Substitutions in an antibody Fv against a yeast acetyltransferase

The target was the N-acetyltransferase domain of the mitochondrial amino-acid acetyltransferase from Scheffersomyces stipitis.

Target sequence: FTLHNLIEDELVDKNRLVALLDDSFGKNLDTDSYFDRINNSLATLVIVGDYDGAAIITWEYSGTNKIAYLDKFAIAKKNQGLPGLADVIFKIILSSHPHELIWRSRKVNPVNKWYFERCVGSMSSPESQWRIFYTGDIFNRRIDKRRKRIVGSEAVNI

Starting Fv: VH: QVQLQQSGPRLVRPSQTLSLTCAISGDSVSSNNAIWSWIRQSPSRGLEWLGRTFVDFRTFNDYAVSVKSRITVNPDTSRNQFTLQLNSVTPEDTALYYCARQEYFPEDDEEGPFEYWGQGTLVTVSS VL: QSALTQPASVSGSPGQSITISCTGTSSSSISDGFVNWYQQHPDKAPKVLLYEDSKRASGVSSRFSGSKSGNTASLTISGLQAEDQADYHCSSYNDDSGVVFGGGTKLTVL

The two are predicted to dock like this:
Amino acid sequence: FTLHNLIEDELVDKNRLVALLDDSFGKNLDTDSYFDRINNSLATLVIVGDYDGAAIITWEYSGTNKIAYLDKFAIAKKNQGLPGLADVIFKIILSSHPHELIWRSRKVNPVNKWYFERCVGSMSSPESQWRIFYTGDIFNRRIDKRRKRIVGSEAVNI
Amino acid sequence: QVQLQQSGPRLVRPSQTLSLTCAISGDSVSSNNAIWSWIRQSPSRGLEWLGRTFVDFRTFNDYAVSVKSRITVNPDTSRNQFTLQLNSVTPEDTALYYCARQEYFPEDDEEGPFEYWGQGTLVTVSS
Amino acid sequence: QSALTQPASVSGSPGQSITISCTGTSSSSISDGFVNWYQQHPDKAPKVLLYEDSKRASGVSSRFSGSKSGNTASLTISGLQAEDQADYHCSSYNDDSGVVFGGGTKLTVL
Repeated sequence: FTLHNLIEDELVDKNRLVALLDDSFGKNLDTDSYFDRINNSLATLVIVGDYDGAAIITWEYSGTNKIAYLDKFAIAKKNQGLPGLADVIFKIILSSHPHELIWRSRKVNPVNKWYFERCVGSMSSPESQWRIFYTGDIFNRRIDKRRKRIVGSEAVNI
Repeated sequence: QVQLQQSGPRLVRPSQTLSLTCAISGDSVSSNNAIWSWIRQSPSRGLEWLGRTFVDFRTFNDYAVSVKSRITVNPDTSRNQFTLQLNSVTPEDTALYYCARQEYFPEDDEEGPFEYWGQGTLVTVSS
Repeated sequence: QSALTQPASVSGSPGQSITISCTGTSSSSISDGFVNWYQQHPDKAPKVLLYEDSKRASGVSSRFSGSKSGNTASLTISGLQAEDQADYHCSSYNDDSGVVFGGGTKLTVL
């Protein structure tokens, strides 16, 4: 696997990354505008194999603090059913952000049972369709408060 | 056009396993843009969702609490179909069984409604 | 008991408007999720009318409209016609229970 902190890294084949994201989500997404939006907030880009899977982690800000956020998690459809590829990607991102990592998913997402096995905890509110998952070495009320603010703003922004 | 064609026995004895098959045309059971469900209908309980299968980087299954201990839903990519197995049936499992498809949008984690349904299979559980 | 509460029956005359309610229960709130509505004629599979509380499925007449306020969703049929006589079902998704349906409402057109 490879790790990058810039989309414009010379070692990143942007065309292949776009193709992977489009394939994984089953349609031609506006990925070029996406990369422009996240270029200055990219924390970690993980590419596994020959562009067989990827994860995009961004920095999200709450006041003066920043939190690592798993924004995209993609596996090529041809690698569907490959033993452990999703587990390998998740191990890499957790080791890259061992202090704190969060992500979100809609409450209806069939994948949530897999996320529950890999998080330290999760939270949601009755008025949101989103659930926030969190992990890392940090466990305190200030982090829980930050996660709640992200759930609220996520209904609007993310 | 997506079409769902059901098959399976119409009479099952108590304590046996009810097995139904839903063959898919116009789509793939392994598409991560679709969720495949079994739903049954009876006069006493109305429509009742039983479980679903979703094929993504692995197969994900969800089952209704009422049948969770007895149900299995399996995709079969090679035959482009998915199956229901309901173990240890009783007369209370007598119902009209449907398979159904929802559109799924993985970027947004959104589910559409059940827009495509099989023709229905009336299963009677009786001695 | 059904996870979502619907009236067992409603009736109306041609040309009238009727409303069918769908209310979440203590174990199955609908305030944080989408409600879908299905029409079912005798001996046929259900057909989607509305999804995401109020969006009409392709080919569905504008006589069908939907709304949701708090824990209650409503399906309204205006300009009632004989072919509207059918059963109507609401559904939603619950984190703990999966997909849940209302008990169904039989609409009679007098």

All structures and binding effects were computed, not measured.

Round 1 combined heavy-chain N33D and F57S (numbering runs sequentially along each chain). In CDR-H1, N33 grazed target F25, G26 and K77. In CDR-H2, F57 nestled among target F73, I75, A86, V111 and W114, with a backbone hydrogen bond to G81. Predicted affinity fell sharply, and no reliable pose emerged. Losing the ring from a hydrophobic pocket was a likely cause, though this round did not separate the substitutions.

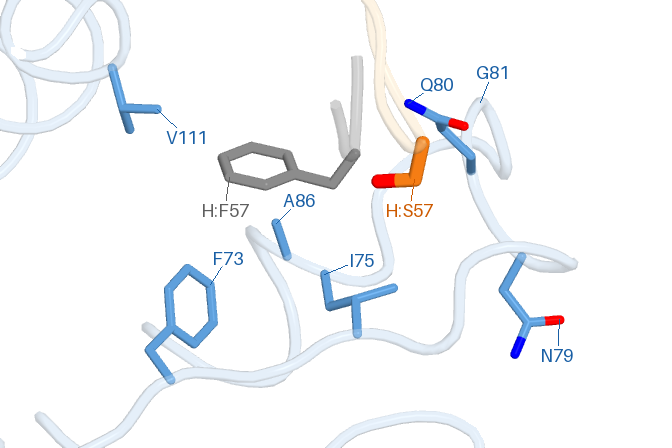
Heavy-chain F57S overlaid on the earlier pose, with the old side chain gray, the new one orange and target residues, including F73, I75, A86 and V111, blue. The close-ups each come from a single predicted structure, whose polar contacts are dashed; the text follows the consensus of the predictions, so the two can differ.

Round 2 paired heavy-chain S30Q and F54P. S30 brushed target Q80, while F54 rested on target P110. With both installed, the binder was predicted to be far inferior. It could not be placed confidently; proline may have distorted CDR-H2, but neither substitution was tested alone.

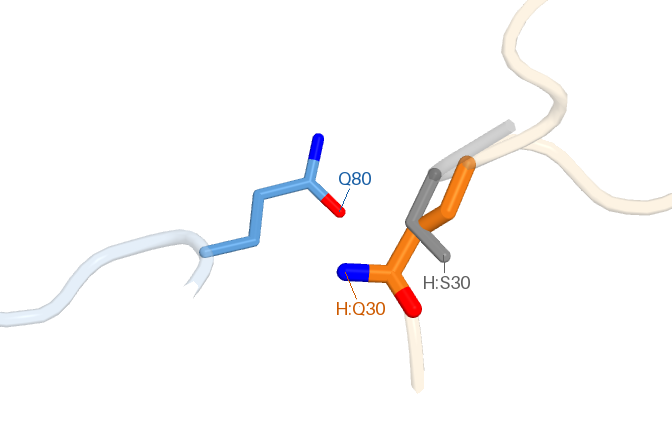
Heavy-chain S30Q overlaid on the earlier pose, beside target Q80.

Round 3 made light-chain F34Y, where a CDR-L1 ring lay against target Q129. The modelled binder appeared to bind about as tightly as the incumbent, which was kept. Tyrosine made the same contact, suggesting that its hydroxyl added little.

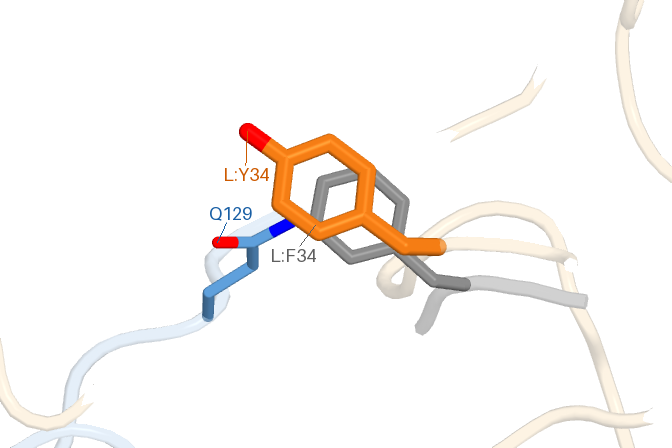
Light-chain F34Y beside target Q129.

Round 4 tried heavy-chain F57L, replacing the ring in the pocket lined by target F73, I75 and W114. Computed affinity dropped steeply, leaving no dependable pose. Leucine is also hydrophobic, so the pocket probably needed the size and flat shape of phenylalanine.

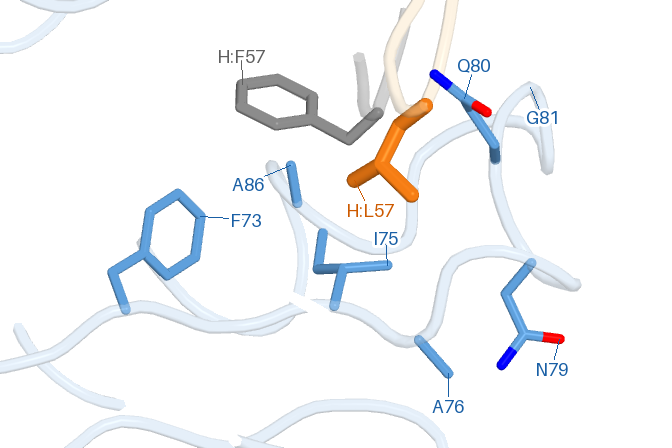
Heavy-chain F57L overlaid on the earlier pose, near target F73, I75, G81 and A86.

Round 5 combined heavy-chain F60K and E107Q. F60 touched target P110, V111, K113 and W114; E107, in CDR-H3, touched target F25 and L29 and formed a salt bridge with K72. The variant was predicted to be roughly equivalent and was not retained. K60 made no steady contact, and Q107 kept only target F25. The pose shifted, exchanging contacts elsewhere, and gains such as a hydrogen bond from heavy-chain R58 to target Y115 may have offset the losses.

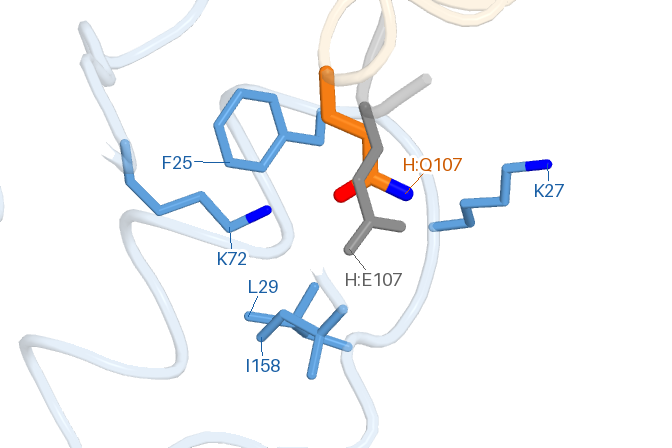
Heavy-chain E107Q near target F25, K27, L29 and K72.

Round 6 introduced heavy-chain N61W and D109E. The backbone of N61 hydrogen-bonded to target K113, while D109, in CDR-H3, bonded to target S105, N109 and the R106 backbone. With these substitutions, the modelled binder appeared to bind less tightly. W61 only skimmed target K113, and E109 touched target N109 without the former hydrogen bonds. Other CDR-H2 contacts also disappeared, so either larger side chain may have disturbed the fit.

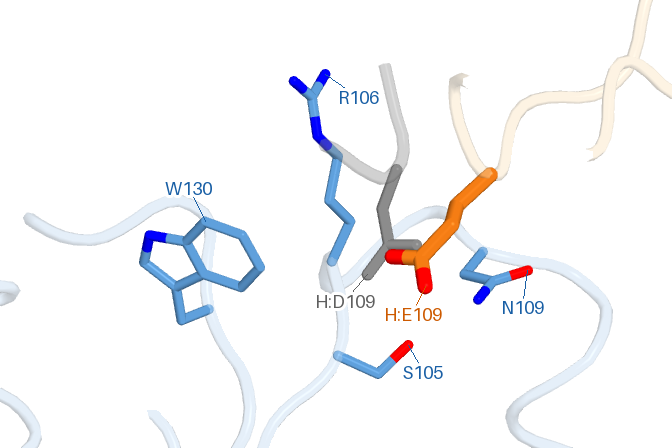
Heavy-chain D109E near target S105, R106, N109 and W130.

Round 7 joined heavy-chain P106Y to light-chain S31R. The proline sat against target F25, and the serine grazed target P126. Predicted affinity went far down, with no trustworthy pose. Tyrosine might have reshaped CDR-H3, or arginine might have suited the basic surface poorly; their effects could not be separated.

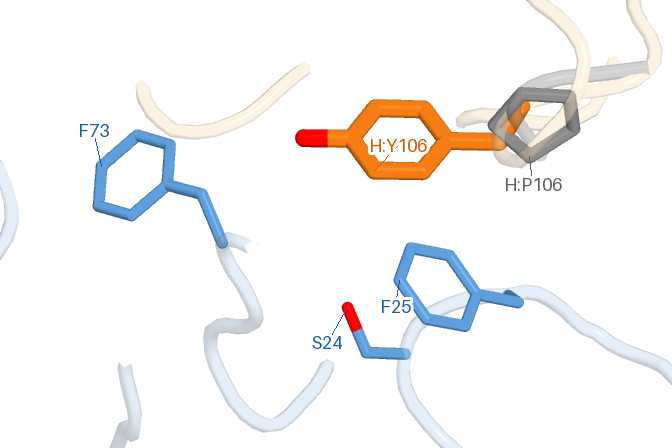
Heavy-chain P106Y near target S24, F25 and F73.

Round 8 tested heavy-chain D56L, at a CDR-H2 residue in only glancing contact with target Q80, G81 and V111. With leucine installed, the binder was expected to prove far inferior. No convincing pose was found. The sparse original contacts did not explain this, though aspartate may have supported the turn presenting heavy-chain F57.

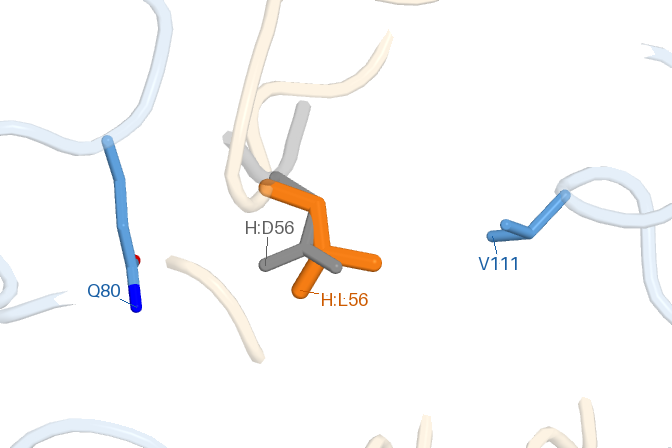
Heavy-chain D56L near target Q80 and V111.

Round 9 made heavy-chain N32S in CDR-H1, where asparagine hydrogen-bonded to target K77 and the S24 backbone. In the prediction, the binder appeared to bind far less tightly. Its placement was uncertain, but serine was plausibly too short to bridge those partners.

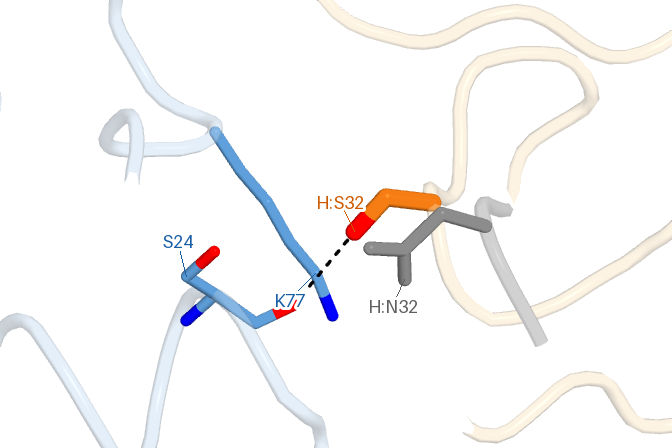
Heavy-chain N32S near target S24 and K77.

Round 10 tried heavy-chain E111V, at a CDR-H3 glutamate lying against target V108. Predicted affinity rose, and the variant replaced the starting design as the incumbent. Valine kept that contact, heavy-chain R52 gained one with target P110, and heavy-chain R58 no longer sat near the like-charged target R118, although heavy-chain E107 left target F25. A nonpolar side chain probably suited the target valine better than a carboxylate did.

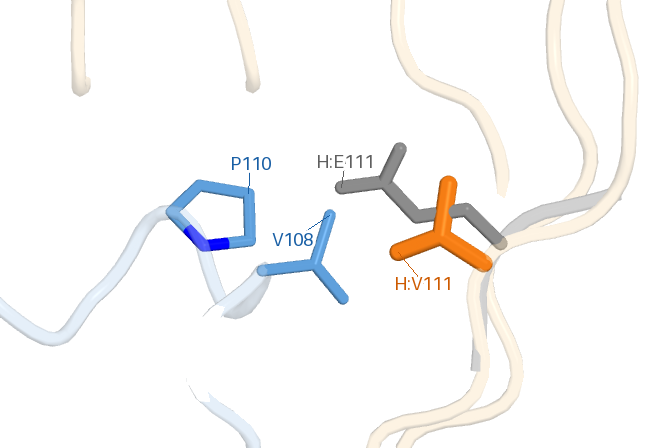
Heavy-chain E111V near target V108 and P110.

Round 11 added heavy-chain I35E, where a CDR-H1 isoleucine leaned on target P110. The resulting binder was predicted to be far inferior to the incumbent. Glutamate still reached the proline, so the likely cost was burying a charge against a nonpolar ring.

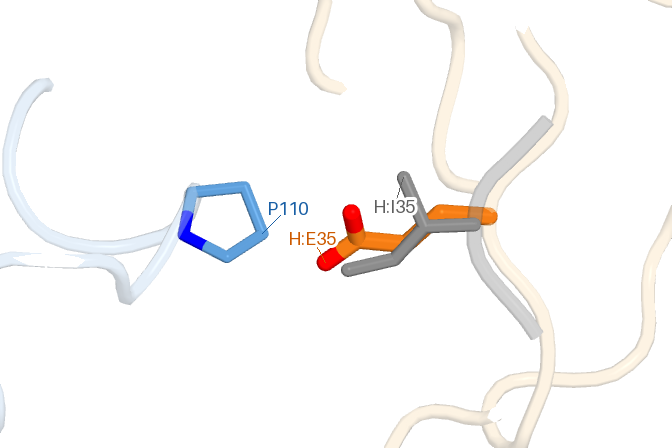
Heavy-chain I35E beside target P110.

Round 12 introduced heavy-chain D109G. In the incumbent, this aspartate hydrogen-bonded to target S105 and N109 and touched R106. With glycine, the modelled binder appeared to bind more tightly, and the substitution was carried forward with E111V. Glycine itself hardly met the target, but heavy-chain E107 regained target F25 and a salt bridge with K72, while some other contacts lapsed. Removing the side chain may have let the loop settle better, consistent with the poorer prediction for the variant carrying glutamate here.

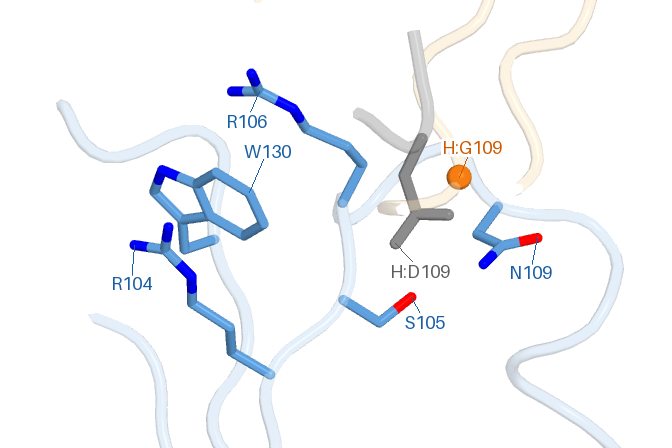
Heavy-chain D109G near target S105, R106, N109 and W130.

Round 13 tested heavy-chain E110N, at a CDR-H3 residue resting on target R106. Computed affinity stayed about level, and the incumbent stood. Asparagine preserved the contact, suggesting that a negative charge was dispensable here.

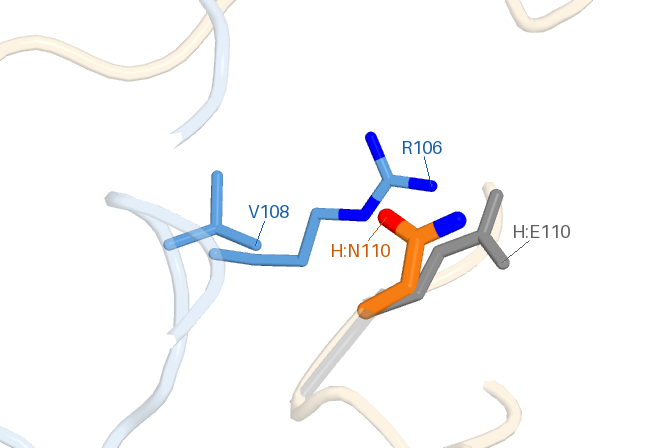
Heavy-chain E110N near target R106 and V108.

Round 14 combined heavy-chain F54L and F105D. F54 lay on target P110, whereas F105, in CDR-H3, had no stable partner on the target. With both installed, the binder was predicted to be superior and became the incumbent. Leucine still covered the proline, and aspartate formed a salt bridge with target K27, which heavy-chain E107 now also touched. The new charge pair was a plausible reason, but neither substitution could be credited alone.

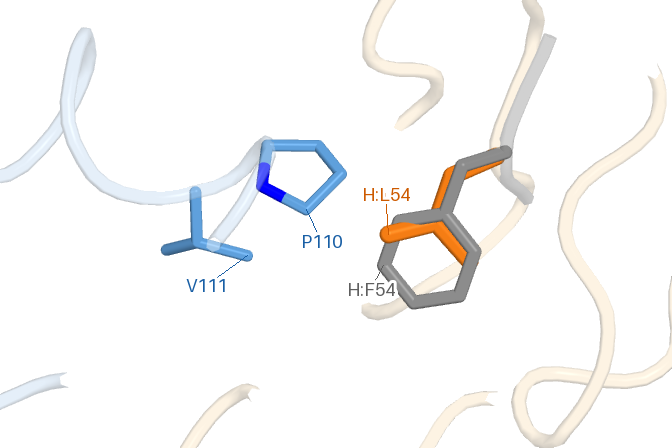
Heavy-chain F54L near target P110 and V111.

Round 15 made light-chain G33K, at a CDR-L1 glycine that brushed target Q129. The modelled binder appeared to bind about as tightly, so the incumbent remained. Lysine lay against target K107, where repulsion between like charges may have cancelled the added packing.

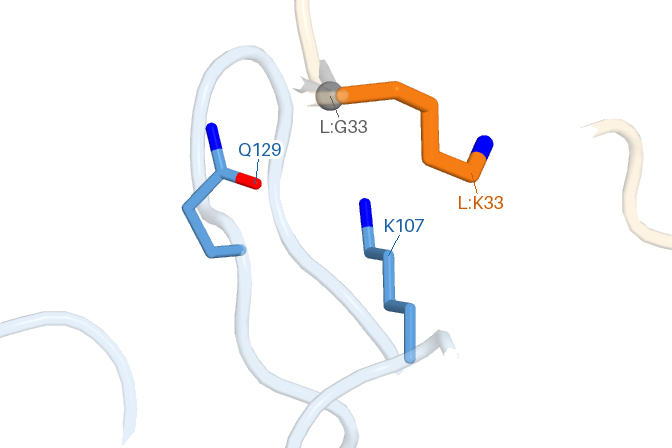
Light-chain G33K near target K107 and Q129.

The best-ranked design carried heavy-chain F54L, F105D, D109G and E111V. It had a confidently modelled interface and was predicted to bind far better than the start.

Final Fv: VH: QVQLQQSGPRLVRPSQTLSLTCAISGDSVSSNNAIWSWIRQSPSRGLEWLGRTLVDFRTFNDYAVSVKSRITVNPDTSRNQFTLQLNSVTPEDTALYYCARQEYDPEDGEVGPFEYWGQGTLVTVSS VL: QSALTQPASVSGSPGQSITISCTGTSSSSISDGFVNWYQQHPDKAPKVLLYEDSKRASGVSSRFSGSKSGNTASLTISGLQAEDQADYHCSSYNDDSGVVFGGGTKLTVL

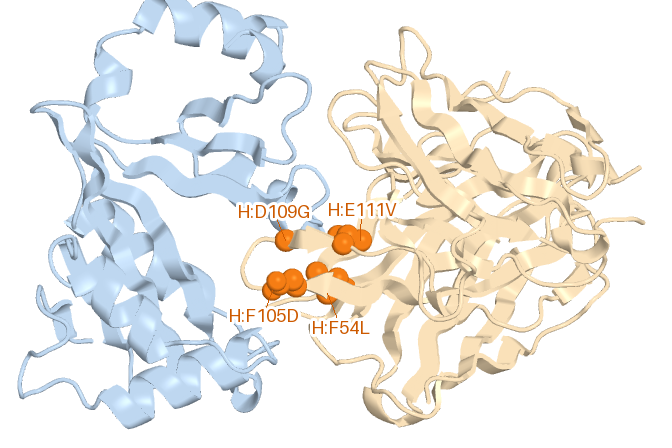
The final complex, with the target pale blue, the binder pale orange and side chains that differ from the start as orange spheres.

Overall, the predictions favored an interface carried by the heavy chain: an aromatic ring at heavy-chain 57 for the pocket around target F73 and W114, asparagine at heavy-chain 32 for target S24 and K77, and nonpolar side chains at heavy-chain 35, 54 and 111 over target P110 and V108. They also favored aspartate at heavy-chain 56 and glycine at heavy-chain 109. Acidic CDR-H3 residues complemented target K27, K72 and R106, although not every charge seemed necessary, and light-chain 33 and 34 tolerated change without predicted gain.

The predictions argued against shrinking heavy-chain 32 or 57, placing an acid at heavy-chain 35, or putting leucine at heavy-chain 56. On the weaker evidence of paired substitutions, they also disfavored proline at heavy-chain 54, tyrosine at heavy-chain 106 and a longer side chain at heavy-chain 109.